Side-chain substitutions in a minibinder against a ubiquitin-like domain

The target is a ubiquitin-like domain-containing protein from Petrosaviidae, of which the sequence here may represent a single domain.

Target sequence: MLVQKRKDGGDHGEKEVIQVRVSTGSKWHDISIGATSTFGELKMLLSLVTGLEPREQRLLFKGKEREDSDHLHMVGVKNTDKVLLLEDPAIKERKLRALRNQVLGTPCHTIKV

Starting binder sequence: SPKRRLKRLIKKAKEEGDEEAYNMAKNIYDVFFGEDGGESEDYDEKALRLYLKYAEDFFEENQRLKAALAQ

Predicted complex (target, then binder):
């Protein structure tokens, strides 16, 4: 839900929606989210565009990794601010190891038919 | 020293035309230091070192692939 509802009762008495610029490596995504949302909620939205489960995501803002329970506005995320998304390095390292073993481990087919 | 290593990685990736490695390293730099060089000491150095290694490993793998294809 990108837009809450039309202004009826006041300008800023409703939940404010901001755009967060999230880098996912070589790509950028503009994510619309409530200004008072948490990083956990941001991870949920990012999972839809990245295919990474929230637990596979690490979010960094202003030189620190942020926790799922941290609120965007409490740590100072503002409209058009940049957030970095990286795949959990331990998960990425395991994937790289498995891929490397696949390539270098092809000699484990030493039994040639 | 990790800030300096990251700046070197950015420069090397740009010189090699490795757009993916460049963008990754640049994005890490921007998050930790920002456009103006950032808050000098209010960042998680352990996290920076982890993600710097991640980016360096990515670039090195690309270099190995490039060398292998040149044969």

All structures and binding effects described here were computed, and none was measured.

1. The first variant changed lysine 14 to arginine in the binder's first helix, and predicted affinity rose. Neither side chain made steady contact with the target, although elsewhere the binder's Tyr51 gained a contact with target Arg58. The substitution preserved the positive charge, and the contacts offered no direct explanation for the gain. This variant became the working design.

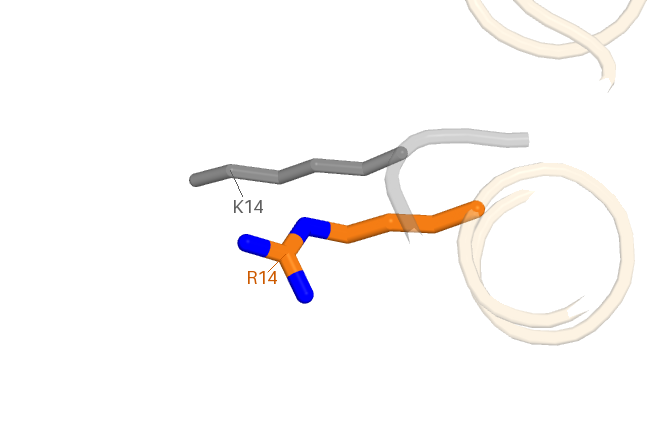
Binder lysine 14 to arginine, with the old side chain gray and the new one orange; target residues, blue in the close-ups, are too distant to appear here. Dashes in these pictures mark polar contacts in a single prediction; the text goes by what most predictions agree on, which may be fewer bonds.

2. Changing asparagine 23 to glutamate in the second helix, together with aspartate 42 to asparagine in a binder loop, made predicted affinity fall sharply. Glu23 rested against target Ser26, which Asn23 had only grazed. Neutral Asn42, however, could not keep the salt bridge that Asp42 had formed with target Lys64, and binder Tyr51 lost its hydrogen bond to target Glu65. The missing charge pair was a plausible cost, but the two substitutions were not tested separately. Neither was kept.

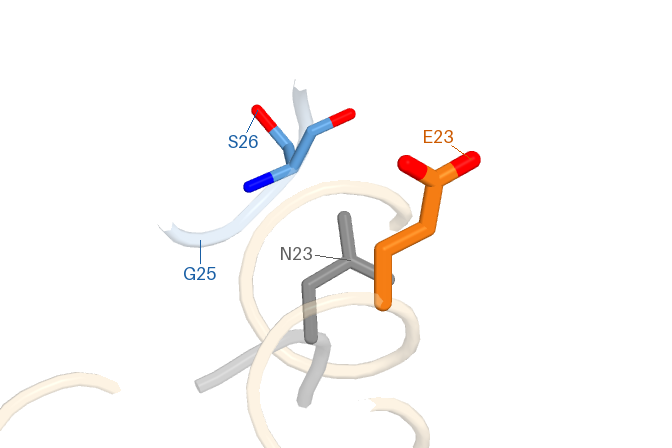
Binder asparagine 23 to glutamate, beside target Gly25 and Ser26.

3. With phenylalanine 32 changed to methionine in the second helix, predicted affinity was lower. Both side chains lay against target Leu60 and Gly63, but the binder shifted, gaining contacts with target Gly25 and Ser26 while losing the hydrogen bond from its Tyr51 to target Glu65. Methionine is nonpolar but flexible, and it may have positioned the binder less well than a flat, rigid ring. Phe32 stayed.

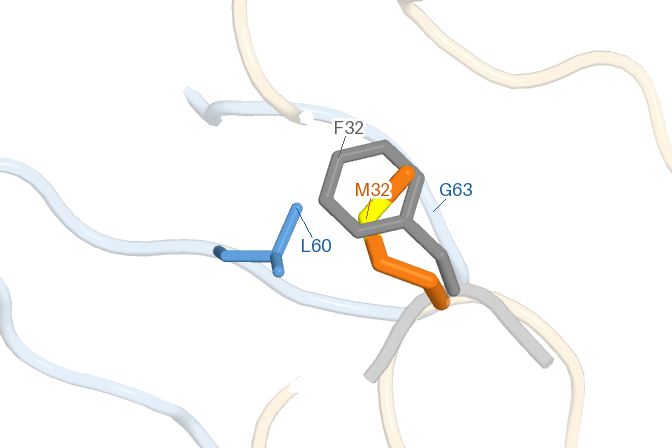
Binder phenylalanine 32 to methionine, with target Leu60 and Gly63.

4. The next variant combined aspartate 44 to glutamate in the loop with arginine 64 to methionine in the third helix, and its predicted affinity was much lower. Glu44 retained the backbone hydrogen bond to target Gly63 and the contact with target Lys64. Met64 removed a positive charge from near target Arg100, which would ordinarily relieve repulsion. Elsewhere, binder Glu61 gained a salt bridge with target Lys92, but binder Tyr51 and Tyr54 lost hydrogen bonds to target Glu65 and the backbone of target Glu87. The decline could not be assigned to either substitution, and both were dropped.

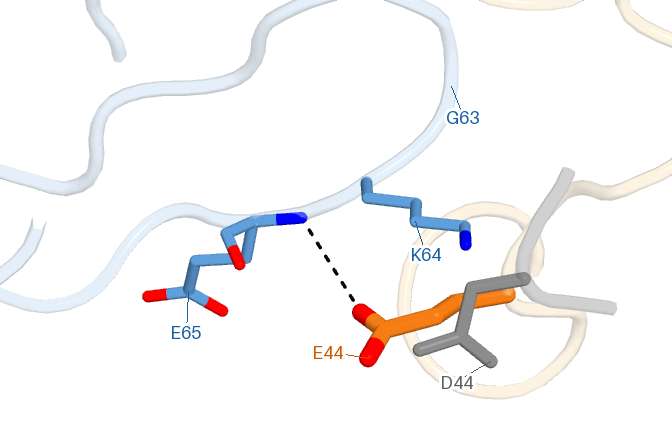
Binder aspartate 44 to glutamate, near target Gly63, Lys64 and Glu65.

5. Predicted affinity fell steeply when tyrosine 51 was changed to arginine in the third helix. The tyrosine had touched target Arg58, Leu60, Leu86 and Pro89 and formed a hydrogen bond to target Glu65. In a shifted pose, the arginine lay against target Leu84 and Leu86 and bonded to the backbone of target Leu85. A flexible, charged side chain was probably a poor replacement for a ring on this leucine-rich surface, and it did not pair with the nearby glutamate. The working design kept Tyr51.

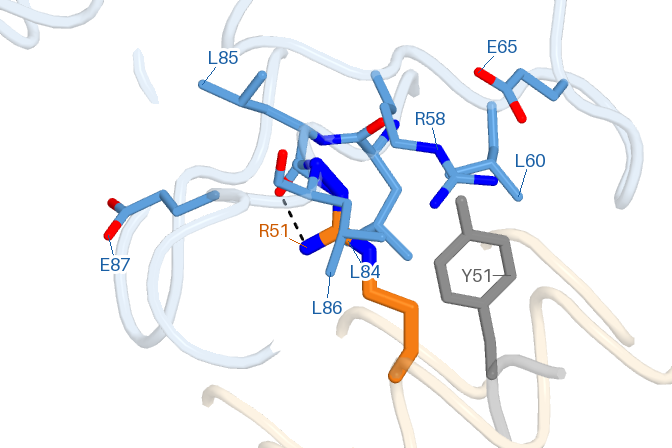
Binder tyrosine 51 to arginine, among target Arg58, Leu60, Glu65, Leu84, Leu85, Leu86 and Glu87.

6. Substituting glutamate 61 to glutamine in the third helix was expected to hurt binding severely. Glu61 had lain against target Arg100 and formed a salt bridge with it. Glutamine has nearly the same shape without the charge, which suggested that the charge mattered. The variant could not be placed reliably on the target, so its contacts were unknown, and it was set aside.

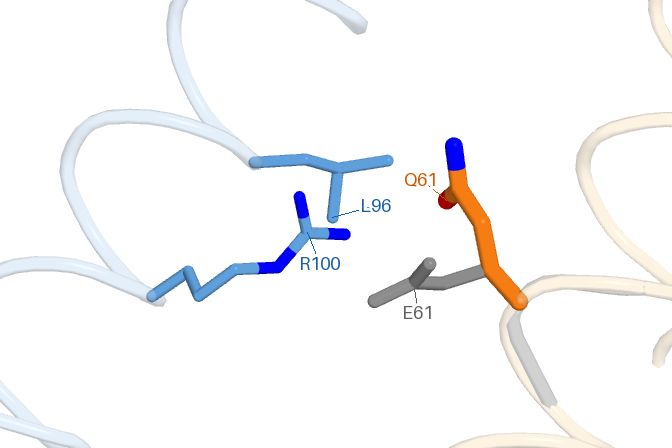
Binder glutamate 61 to glutamine near target Leu96 and Arg100, with the variant laid onto the earlier design's pose.

7. Alanine 68 to leucine, near the end of the binder's third helix, lowered predicted affinity. Neither residue touched the target consistently. Elsewhere, binder Met24 gained a contact with target Gly25, while binder Tyr54 lost its contact with target Pro89 and its hydrogen bond to the backbone of target Glu87. The added nonpolar bulk found no partner, though why those distant contacts changed was unclear. Ala68 was retained.

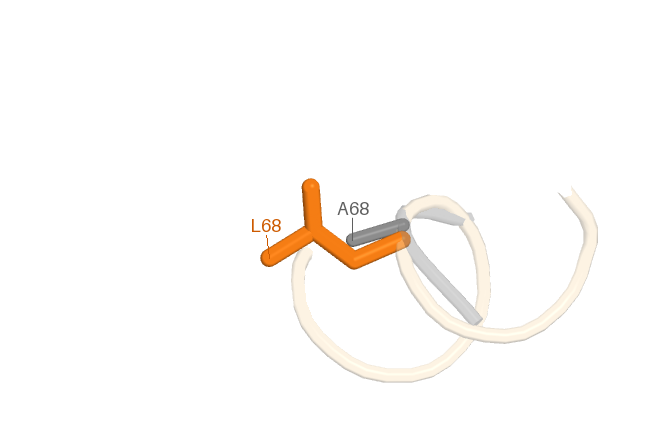
Binder alanine 68 to leucine, with the old binder laid onto the new pose and no target residue close enough to draw.

8. Changing glutamate 61 to histidine brought a large fall in predicted affinity. Histidine is mostly uncharged at neutral pH and cannot reproduce a salt bridge to target Arg100. As with glutamine, the modelled position of the binder became uncertain. Two differently shaped replacements had now given the same result, strengthening the inference that a negative charge suited this spot. Glu61 remained.

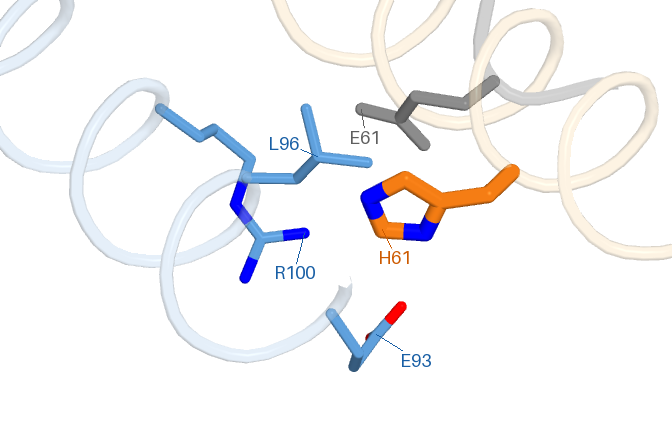
Binder glutamate 61 to histidine, with target Glu93, Leu96 and Arg100.

9. For phenylalanine 32 to tyrosine, predicted affinity was far lower. Phe32 had sat against target Leu60 and Gly63, whereas the variant yielded no dependable arrangement of the complex. Tyrosine adds only a hydroxyl, which may have crowded the site or been buried without a hydrogen-bonding partner. Together with the methionine result, this suggested a need for both the right shape and a nonpolar surface. The substitution was discarded.

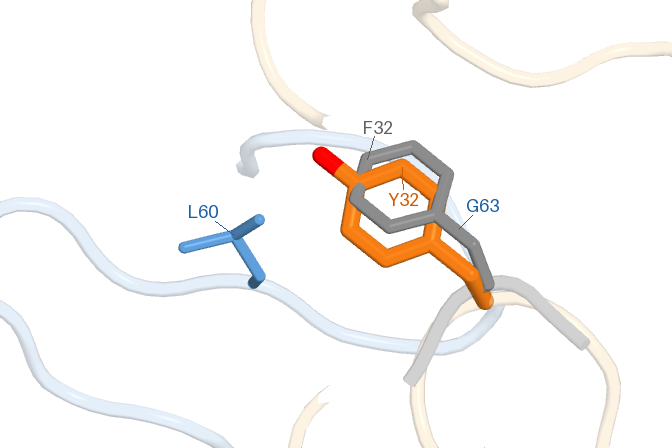
Binder phenylalanine 32 to tyrosine, beside target Leu60 and Gly63.

10. Valine 31 to isoleucine in the second helix was paired with leucine 50 to methionine in the third, and predicted affinity was higher. Val31 had touched target Leu60 and Leu84 and made a backbone hydrogen bond with target Gly63. Ile31 kept these interactions and also reached target Phe61 and Val83. Met50 merely brushed target Glu65, where Leu50 had made no steady contact. Fuller coverage of the nonpolar strand surface was a reasonable explanation, although neither substitution was isolated. Both entered the working design.

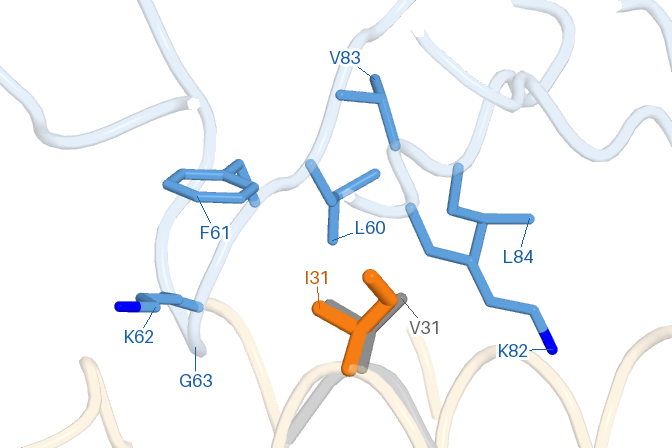
Binder valine 31 to isoleucine, with target Leu60, Phe61, Lys62, Gly63, Lys82, Val83 and Leu84.

11. Glutamate 41 to aspartate, in the binder's loop, left predicted affinity essentially unchanged. The side chain became shorter but kept its charge, and neither version engaged the target steadily. With no interaction apparently at stake, the working design continued with Glu41.

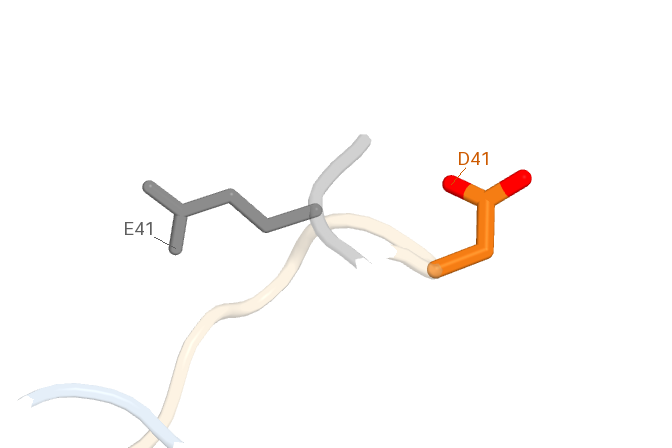
Binder glutamate 41 to aspartate, with the old binder laid onto the new pose and no target residue within drawing distance.

12. Predicted affinity dropped greatly when aspartate 30 to isoleucine was combined with isoleucine 31 to valine, both in the second helix. Ile30 touched target Lys82, where Asp30 had had no steady partner, but Val31 no longer reached target Phe61 or Val83. The pose shifted, with binder Glu35 gaining a salt bridge to target Lys82 and binder Asn27 and Ile28 losing contact with target Leu84 and Leu86, respectively. Poorer nonpolar packing may have outweighed the new contacts, but valine had been tolerated earlier, so Ile30 could also have contributed. Neither substitution was adopted.

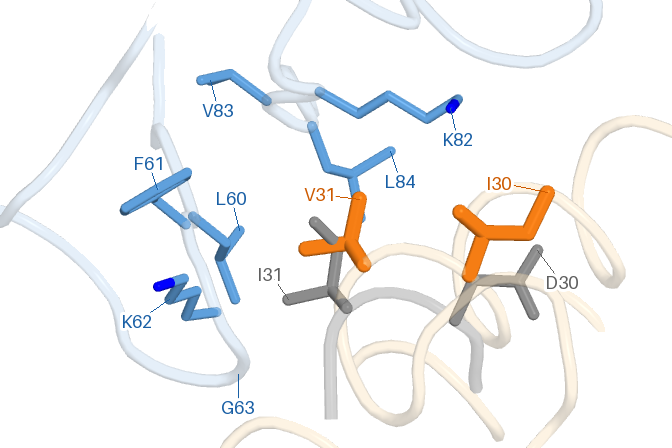
Binder isoleucine 31 to valine and aspartate 30 to isoleucine, with target Leu60, Phe61, Lys62, Gly63, Lys82, Val83 and Leu84.

13. With phenylalanine 58 changed to tyrosine in the third helix, predicted affinity stayed about level. Phe58 had made only glancing contact with target Lys92, while Tyr58 rested against both Lys92 and Leu96 of the target's helix. The hydroxyl seemed to have room here, unlike at binder position 32, but the additional contact brought no clear benefit. Phe58 was kept.

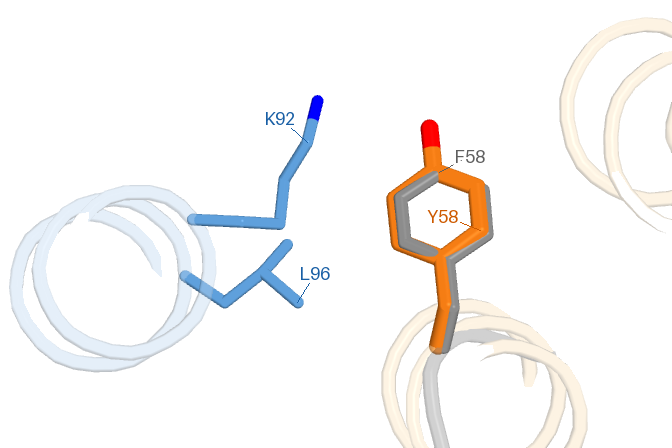
Binder phenylalanine 58 to tyrosine near target Lys92 and Leu96, with the old binder laid onto the new pose.

14. Tyrosine 51 to phenylalanine was expected to hurt binding greatly. The ring still met target Leu60 and Leu86 and now touched target Arg58, but without a hydroxyl it could not form the hydrogen bond to target Glu65. Binder Tyr54 also lost contact with target Leu86. Since the two side chains differ only in that hydroxyl, the result suggested that this position needed a hydrogen-bond donor as well as a ring. The variant was not carried forward.

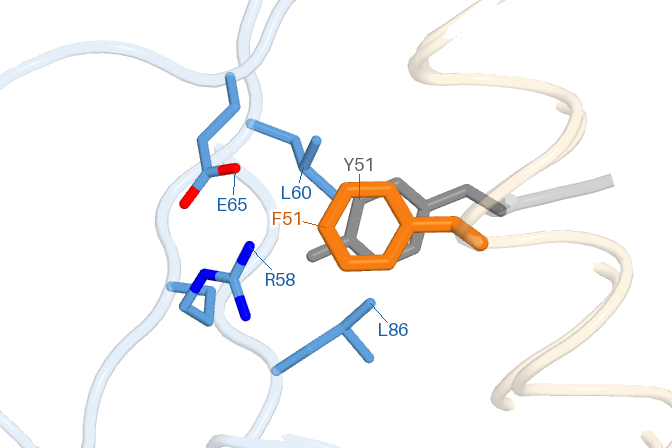
Binder tyrosine 51 to phenylalanine, with target Arg58, Leu60, Glu65 and Leu86.

15. Changing glutamate 35 to aspartate in the loop made little difference to predicted affinity. In this pose, neither acidic side chain had a steady partner on the target. As at binder position 41, shortening a side chain that was not part of the interface appeared to be tolerated. The working design retained Glu35.

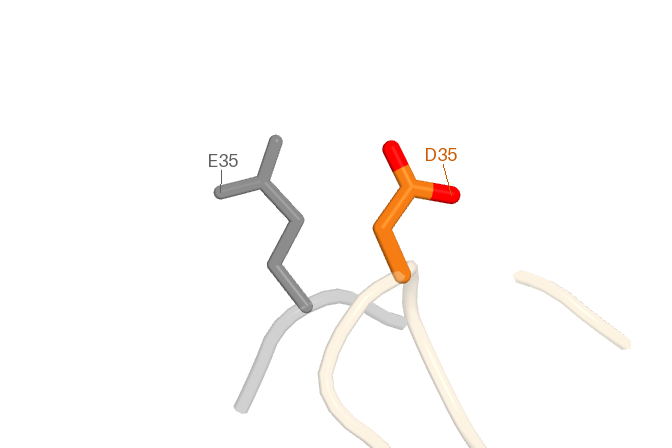
Binder glutamate 35 to aspartate, with no target residue near enough to be shown.

16. When isoleucine 31 was changed to glutamate, predicted affinity fell a long way. Glu31 kept the contacts with target Leu60 and Phe61 and the backbone bond with target Gly63, and it added a hydrogen bond to the backbone of target Lys62. It gave up target Val83 and Leu84, however, and binder Tyr51 lost its bond to target Glu65. The new hydrogen bond probably could not repay the cost of drawing a charged group out of water and onto a nonpolar patch. Ile31 stayed.

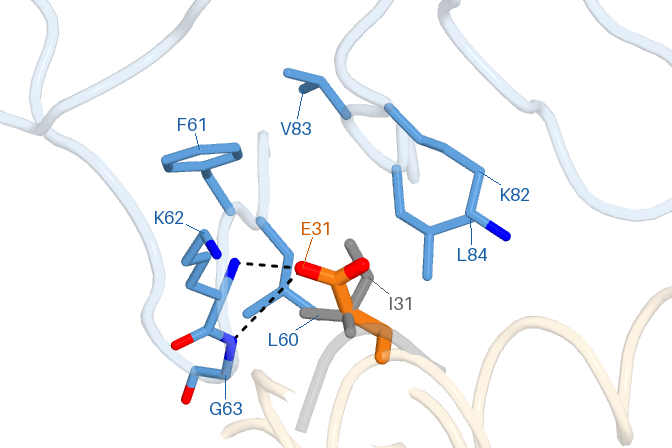
Binder isoleucine 31 to glutamate, among target Leu60, Phe61, Lys62, Gly63, Lys82, Val83 and Leu84.

17. Tyrosine 51 to tryptophan raised predicted affinity. Trp51 preserved the hydrogen bond to target Glu65 and the contacts with target Leu60 and Leu86, and it extended to target Arg58 and Pro89, although binder Tyr54 lost contact with target Leu86. Tryptophan offers a broad ring system with an NH donor, so it plausibly met both needs suggested by the arginine and phenylalanine variants while covering more surface than tyrosine. This variant became the working design.

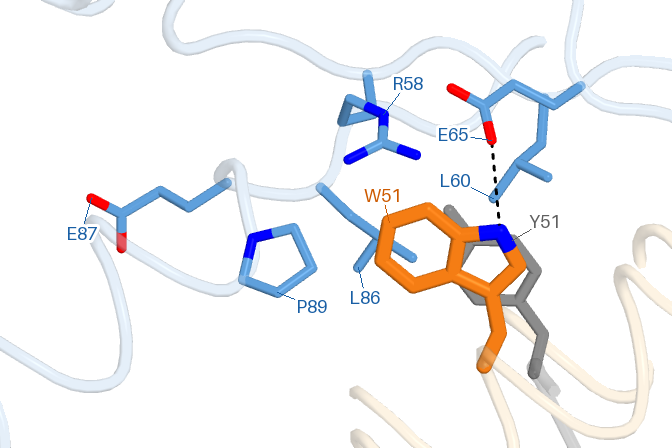
Binder tyrosine 51 to tryptophan, with target Arg58, Leu60, Glu65, Leu86, Glu87 and Pro89.

18. Predicted affinity was much lower after tyrosine 43 was changed to aspartate in the binder's loop. Tyr43 had lain against target Gly63, whose lack of a side chain lets a ring approach the backbone closely. A short, charged aspartate would cover that surface poorly and might also support the binder's loop less well. These explanations remained tentative because the variant's placement on the target was unreliable. Tyr43 was retained.

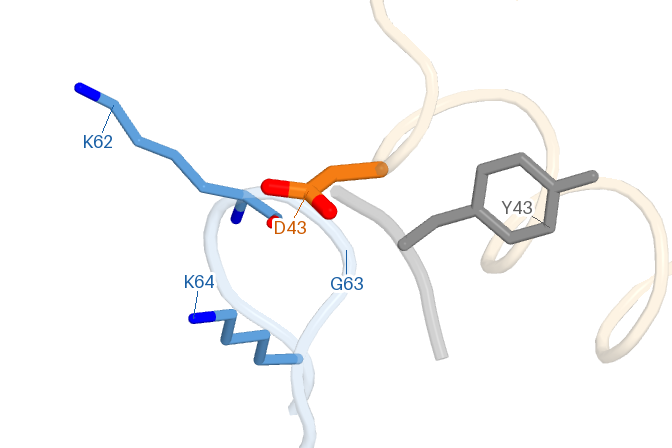
Binder tyrosine 43 to aspartate, beside target Lys62, Gly63 and Lys64.

19. Phenylalanine 32 to valine together with aspartate 44 to threonine was expected to hurt binding badly. Phe32 had covered target Leu60 and Gly63, and Asp44 had made a backbone hydrogen bond with the same glycine. The variant gave no trustworthy model of the complex. Valine may have left a gap, consistent with the other replacements of Phe32, and threonine may have altered the loop's shape, but their effects could not be separated. Both were left out.

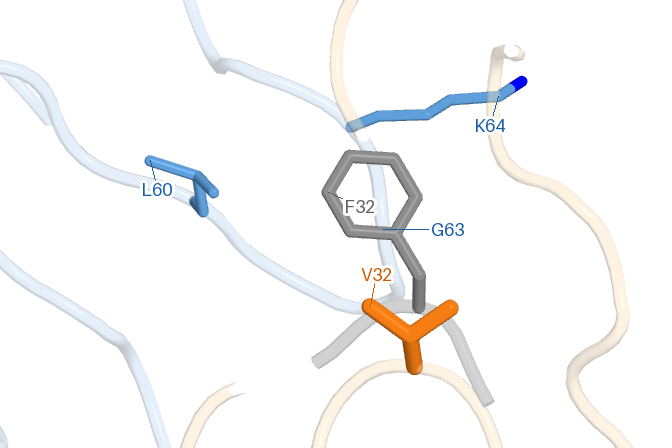
Binder phenylalanine 32 to valine, with target Leu60, Gly63 and Lys64.

The best design overall was variant 17, which carried lysine 14 to arginine, valine 31 to isoleucine, leucine 50 to methionine and tyrosine 51 to tryptophan. Its predicted affinity was far higher than that of the starting binder, and its interface was modelled with confidence.

Final binder sequence: SPKRRLKRLIKKAREEGDEEAYNMAKNIYDIFFGEDGGESEDYDEKALRMWLKYAEDFFEENQRLKAALAQ

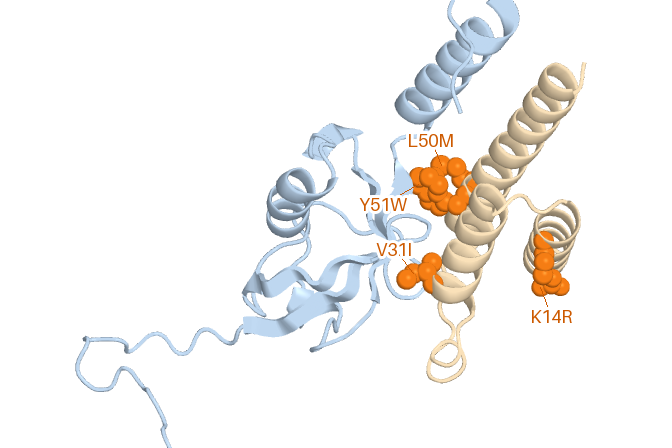
The whole final complex, with the target pale blue, the binder pale orange and the side chains that differ from the start shown as orange spheres.

The predictions favor a binder that covers the target's nonpolar strand residues Leu60, Val83, Leu84 and Leu86 and fits closely around the loop at target Gly63. At binder position 31 they favor a branched nonpolar side chain, with isoleucine reaching farther than valine, and at position 32 they favor phenylalanine. Position 51 appears to need an aromatic side chain that can donate a hydrogen bond to target Glu65, with tryptophan the best of those tried. Binder Tyr43 and the backbone bonds from positions 31 and 44 to target Gly63 are worth preserving.

Along the target's helix, the final model placed binder Tyr54, Phe58, Leu65 and Leu69 against a surface running from target Pro89 to Val103, although of these only position 58 was varied. The predictions also favor glutamate at binder position 61, even though the final model showed it against target Leu96 without the earlier salt bridge to target Arg100.

They argue against a charged side chain at binder positions 31, 43 or 51, a hydroxyl or a flexible chain in place of the plain ring at 32, and loss of the donor at 51 or the charge at 61. An added contact was not enough to raise predicted affinity, and several variants that gained contacts at the edges fared worse while losing interactions near the center.